A phenylalanine on a loop of the DNA transformation protein TfoX1, from Pseudomonadota, is the most distinctive residue of this site, and the starting nanobody gathers both framework and CDR side chains around it. All structures and binding effects here are computed predictions, with no experimental measurement behind them.

Target sequence: MSQFVQSLHEVFERMGRIDARRMFGGHGIYHDGRMFALVVKDTLYLKADADTLAEFEKRGLPAFGYEREGRRTEMSYRQAPEEIFEDREEAMRWGRLAWEAALRAAAPKRVRGAAAKKRKGKAR

Starting nanobody: QVQLVESGGGLVQAGGSLRLSCAASGSTISILAVGWYRQAPGKQRDFLAVIYTDGSTNYADSVKGRFTISRDNAKNTAYLQMNSLKVEDTAVYYCAAADLDYDEKDYWGQGTQVTVSS

Backbone model:
Amino acid sequence: MSQFVQSLHEVFERMGRIDARRMFGGHGIYHDGRMFALVVKDTLYLKADADTLAEFEKRGLPAFGYEREGRRTEMSYRQAPEEIFEDREEAMRWGRLAWEAALRAAAPKRVRGAAAKKRKGKAR
Amino acid sequence: QVQLVESGGGLVQAGGSLRLSCAASGSTISILAVGWYRQAPGKQRDFLAVIYTDGSTNYADSVKGRFTISRDNAKNTAYLQMNSLKVEDTAVYYCAAADLDYDEKDYWGQGTQVTVSS
């Protein structure tokens, strides 16, 4: 485990306990059993969704990898702002933004089946 | 339920090449991160390479420059091209996949044996 990944325990100390788990040559970063961040090539990415994306975009923070599928872009990871590595309060604020996005991702999807079923039945 | 099946392993002389295939079913690999690992007898399973949904890649230092990961979304298959093989590359090679956006379980293939003779 790299020194960068190990340092994240201190970076996010005000948010609470985090856990780093190896995945695909990088690490998933967890809080309360939910992944809220990803480390690839010693770059930290925070989970973002439609509710938080504007915060990342106004700072020009680039997305990690996947930007194509409409529903998938709502669940993307965005590069963390550099100030969190030297400002514990900013690390907590950004970490909570990512954590809240992770909580929303785990929530059951809205059921839209009734409307879709009605359209298919009408086609008969 | 994603299933992964590796193929292309076998016996090869040192300096030779092999291409491993990982055929996926039950989901499309275009939405998954796909990686290759290997495990030699008595050793821990080692990460080798990953290809992410945007096509970007990452490699373990031990194989960088000799191994290339790729995928063909139309065939729902990922590949590991292995060149300049060494006796030390002898292992069971595993394909793995995961949806990084939803923190779901990793999926693993059964493994394919690669044996490099000197």

Numbering runs sequentially along each chain, without an antibody scheme. The phenylalanine is target F24, surrounded by binder Y37, F47, V50 and A98. Each variant mutates the incumbent, the best nanobody so far.

D99V, in CDR3, sends computed binding sharply down. The aspartate forms a salt bridge with target R72, which valine cannot make. The variant has no reliable pose, so blaming the lost charge pair is only an inference.

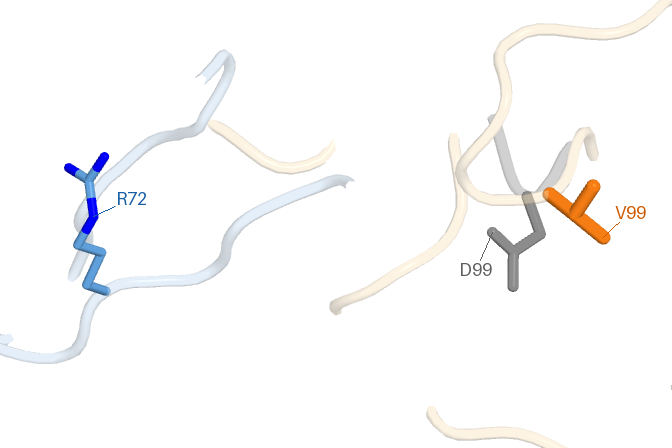
D99V is shown with target R72; in close-ups the old side chain is gray, the new one orange and target residues blue. Throughout, dashed lines are the polar contacts of just the one model drawn; the text goes by what most predictions agree on, which may be fewer bonds.

G35S, in CDR1, is strongly disfavored by the calculation. The glycine only grazes target F24, and with serine the complex cannot be placed confidently. There may be little room for a side chain here.

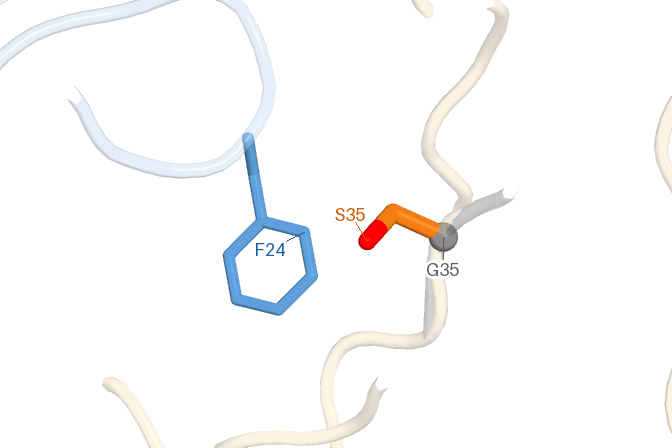
G35S is shown with target F24, with the variant laid onto the earlier pose.

With Y52T, in CDR2, computed binding drops steeply. The tyrosine rests against target V40 and F64, a nonpolar patch that the short threonine probably cannot cover. No dependable pose emerges, and the starting design remains the incumbent.

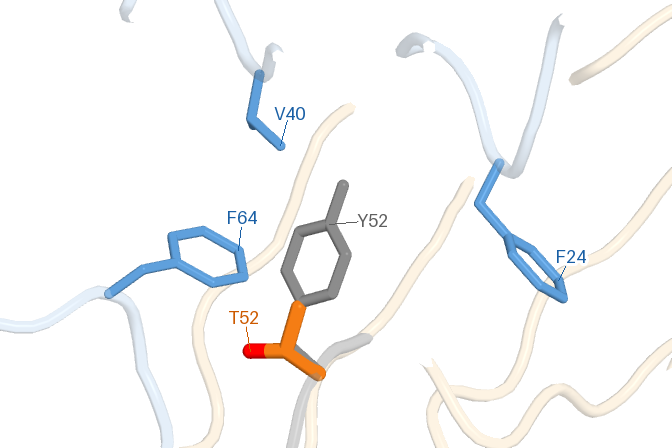
Y52T is overlaid on the earlier pose beside target F24, V40 and F64.

Y52F takes computed binding up and becomes the incumbent. The pose shifts, and the ring keeps target F64 while trading V40 for M75. Binder S56 also meets target G65, and binder D101 gains a salt bridge to target K47. Removing the hydroxyl plausibly suits the ring's greasy surroundings.

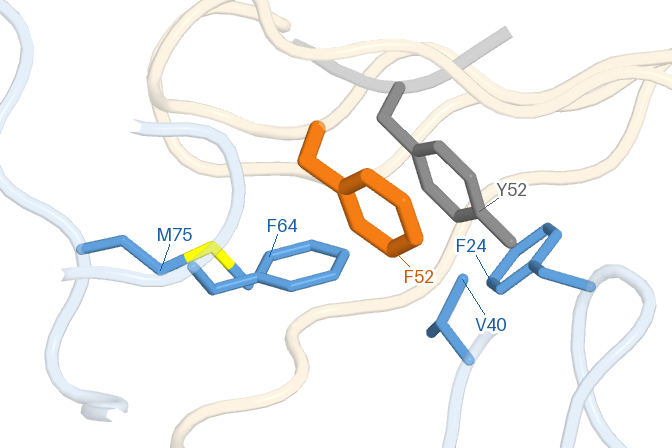
Y52F is shown among target F24, V40, F64 and M75.

The calculation favors D54N, also in CDR2, and it is carried forward. The aspartate lies against target T73, whereas asparagine hydrogen-bonds to the backbone of target F64. An amide can donate to a backbone carbonyl as a carboxylate cannot, which may explain the gain. Binder D103 also picks up a hydrogen bond to the target M35 backbone.

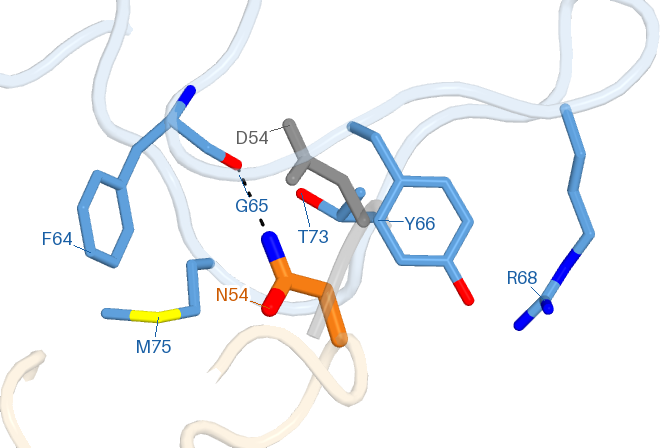
D54N is shown with nearby target residues including F64, T73 and M75.

Y102V, in CDR3, leaves computed binding about level, and the incumbent stays. The tyrosine touches target A106 and R112, while valine finds no lasting partner. The pose moves, and binder F52 and L100 lose target M75. These contacts do not explain why the cost is negligible.

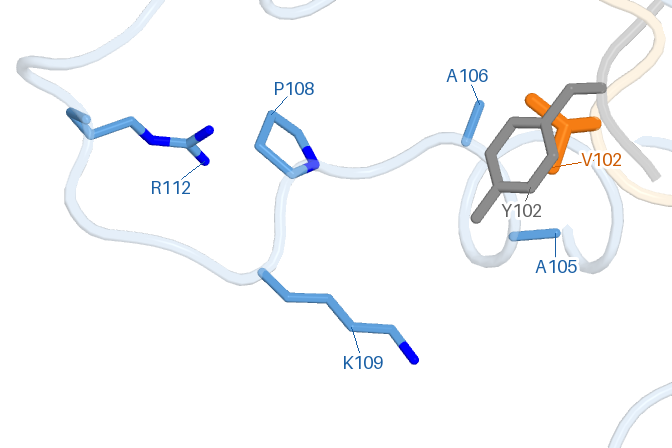
Y102V is shown near target A105, A106 and R112.

Computed binding goes up with E104Q, in CDR3, giving a new incumbent. The glutamate has no consistent contact, but glutamine lies against target R34 and M35 and hydrogen-bonds to the M35 backbone, a bond that binder D103 gives up. Binder Y102 gains a backbone hydrogen bond to target R34. Again, a neutral amide seems to suit exposed backbone better than an acid does.

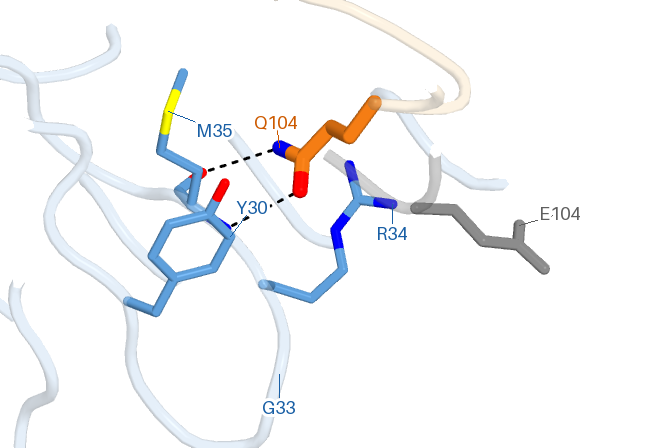
E104Q is shown with target Y30, G33, R34 and M35, with the old binder laid onto the new pose.

F52I is heavily disfavored by the calculation. Both side chains contact target F64, so the contacts alone do not account for the drop. Taken with the threonine result, it suggests that a broad aromatic face matters beyond simple hydrophobicity.

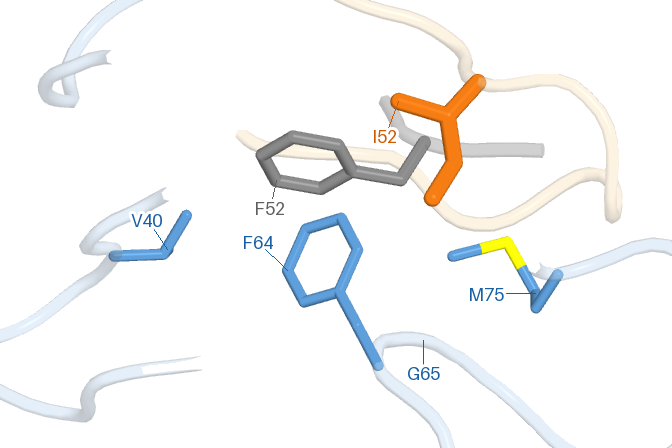
F52I is shown among target V40, F64, G65 and M75.

Y102H makes no appreciable difference to computed binding and is not kept. Histidine loses the tyrosine's contact with target A105 but preserves the backbone hydrogen bond to target R34, which needs no particular ring.

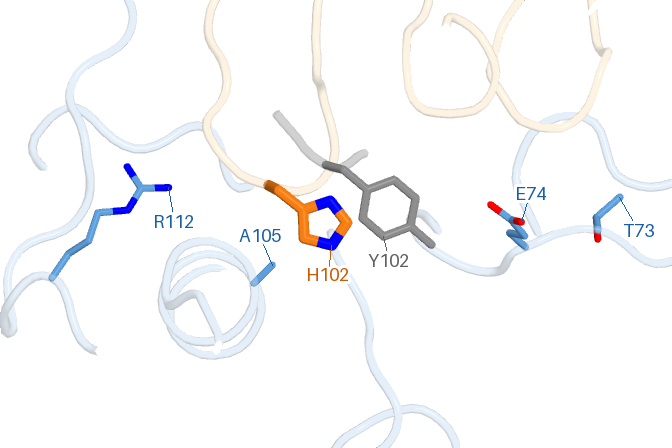
Y102H is shown with target T73, E74, A105 and R112.

V34T and G35Q together, both in CDR1, bring computed binding far down. The original residues only skim target F24. Threonine makes no stable contact, while glutamine presses on F24 and hydrogen-bonds to its backbone. Binder F52, N58 and L100 also gain contacts with F24, but binder Y37 loses both its packing and its hydrogen bond there, and L100 leaves target M23. Glutamine may be displacing Y37, consistent with crowding at position 35, though neither mutation is tested alone.

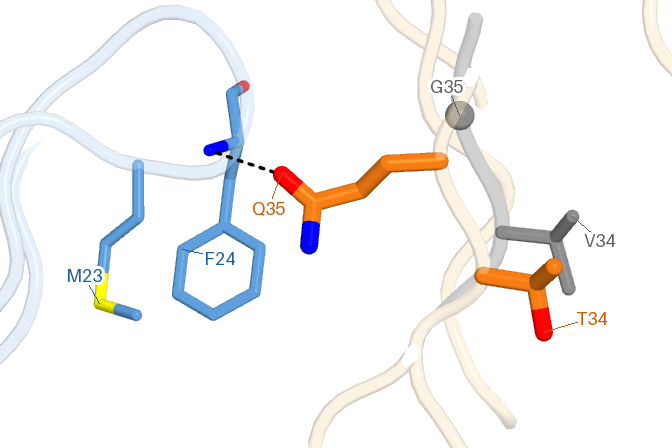
V34T and G35Q are shown with target M23 and F24.

For A97F, in CDR3, computed binding is essentially unchanged, so the incumbent stands. Alanine brushes target F24, and the larger ring finds no persistent contact, apparently adding nothing to the interface.

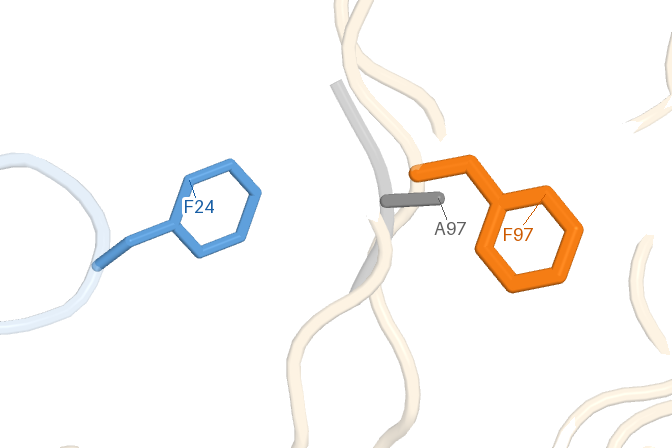
A97F is shown with target F24.

The calculation is indifferent to V34L, which is not retained. Leucine, like valine, is only marginally in touch with target F24, so this conservative change probably falls outside the main binding surface.

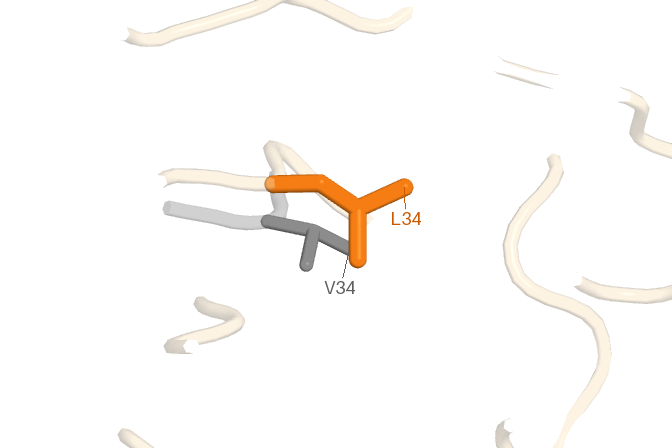
V34L is shown with no target residue close enough to be drawn.

D101S, in CDR3, lowers computed binding by a large margin. The salt bridge to target K47 disappears, and serine merely grazes target M75 and A105. Binder Y102 and Q104 lose their hydrogen bonds to target R34 and M35, respectively, and Q104 no longer rests on R34, although binder S56 gains contact with target G65. The aspartate may anchor this whole stretch of the loop.

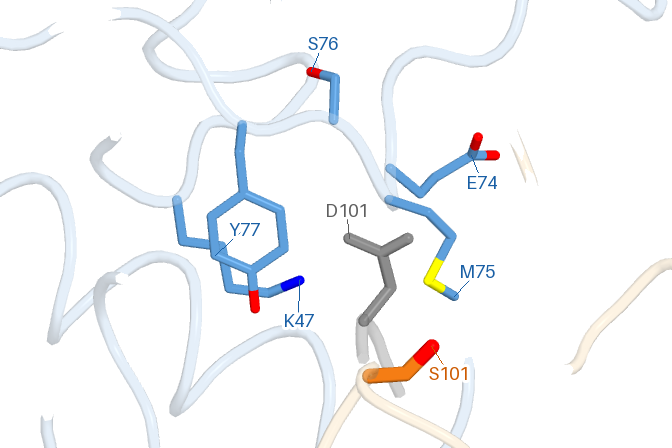
D101S is shown with target K47, E74, M75, S76 and Y77.

The CDR2 pair F52W and S56I is favored by the calculation and becomes the incumbent. Where phenylalanine contacts target F64, tryptophan spans F24, L38, V40, F64 and M75. Isoleucine settles against target G65, which serine scarcely reaches. The pose shifts, moving binder Y102 from target A105 to A106. Fuller coverage of nonpolar surface is a likely reason, but the credit cannot be divided between the mutations.

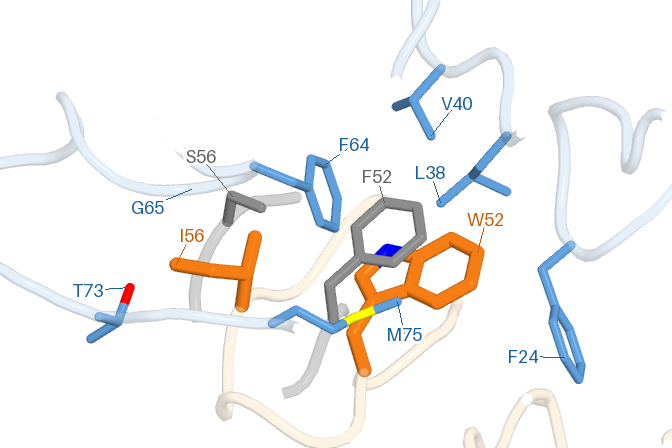
F52W and S56I are shown with target residues including F24, L38, V40, F64, G65 and M75.

Computed binding holds roughly steady with Y102R, and the incumbent is unchanged. Arginine gives up the contact with target A106 and keeps the backbone hydrogen bond to target R34. As with valine and histidine, side-chain identity seems to count for little.

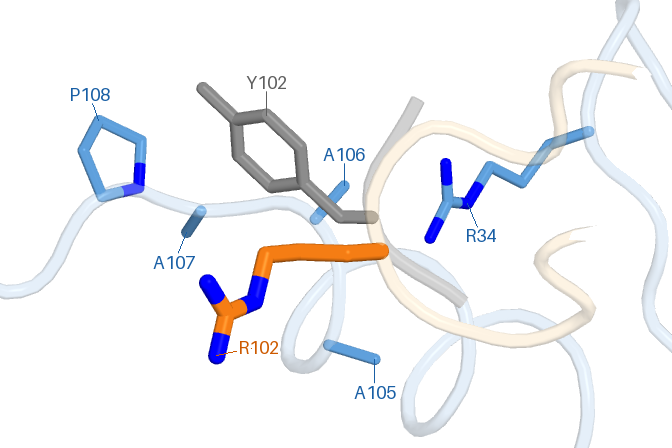
Y102R is shown with target R34, A105, A106, A107 and P108.

L100W, in CDR3, drives computed binding down sharply. Tryptophan retains leucine's contacts with target M23 and M35, adds F24 and makes a backbone hydrogen bond to target Y77. However, the pose shifts, binder N54 loses target M75, and binder D101 loses its backbone hydrogen bond to target R34. The bulky ring may fit only by unsettling the rest of the interface.

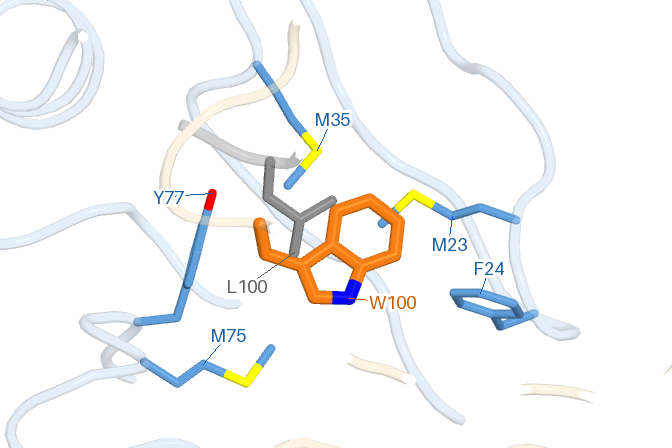
L100W is shown among target M23, F24, M35, M75 and Y77.

T53S in CDR2, combined with Y102R, is neither favored nor disfavored by the calculation and is not adopted. Serine, like threonine, hardly touches target M75. Arginine only skims target A105 and A106, without the tyrosine's backbone bond to R34. Binder D101 trades its hydrogen bond to target R34 for bonds to K47 and S76, and binder I56 reaches target R68. Gains and losses may cancel.

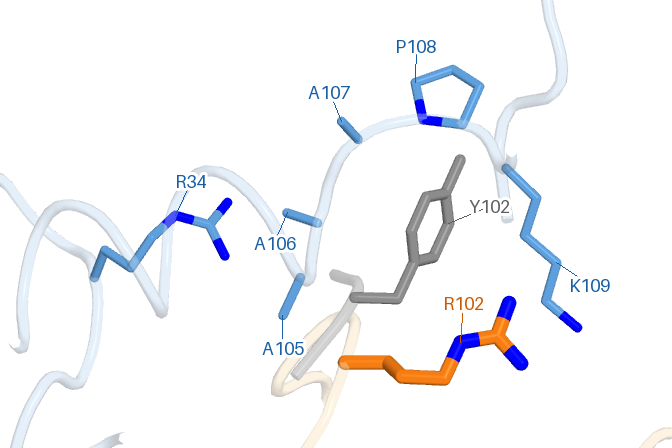
Y102R is shown in the double variant with target residues including R34, A105 and A106.

The best design overall carries Y52W, D54N, S56I and E104Q. Its computed binding is far above that of the start, and its interface is predicted with confidence.

Final nanobody: QVQLVESGGGLVQAGGSLRLSCAASGSTISILAVGWYRQAPGKQRDFLAVIWTNGITNYADSVKGRFTISRDNAKNTAYLQMNSLKVEDTAVYYCAAADLDYDQKDYWGQGTQVTVSS

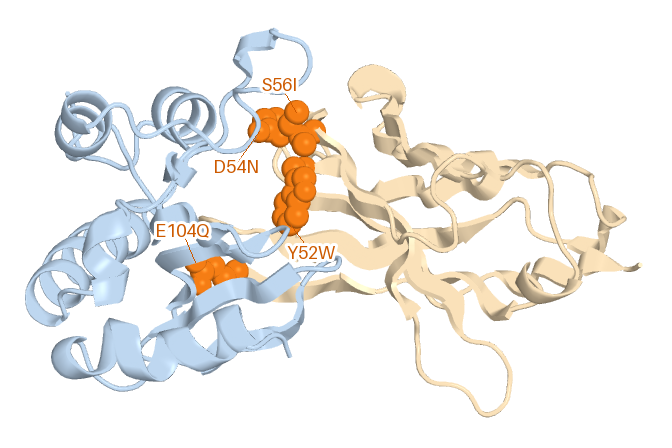
The final complex is shown with the target pale blue, the binder pale orange and side chains that differ from the start as orange spheres.

The predictions favor a binder that encloses target F24 with A33, Y37, F47, V50 and A98, keeping glycine at 35 and the Y37 hydrogen bond to the target backbone. Binder position 52 wants an aromatic ring for the nonpolar patch around target F64 and M75, with the best result coming from tryptophan accompanied by I56. Neutral amides at 54 and 104 suit the backbone of target F64 and M35. CDR3 is best served by L100 against target M23 and M35, and D101 paired with target K47. Binder D99 is also worth keeping, although its early salt bridge is not among the final contacts.

Binder position 102 tolerates varied side chains, and added bulk at 34 or 97 brings no predicted benefit. The changes to avoid are a side chain at 35, small or branched aliphatic replacements for the ring at 52, tryptophan at 100, and loss of the acids at 99 and 101.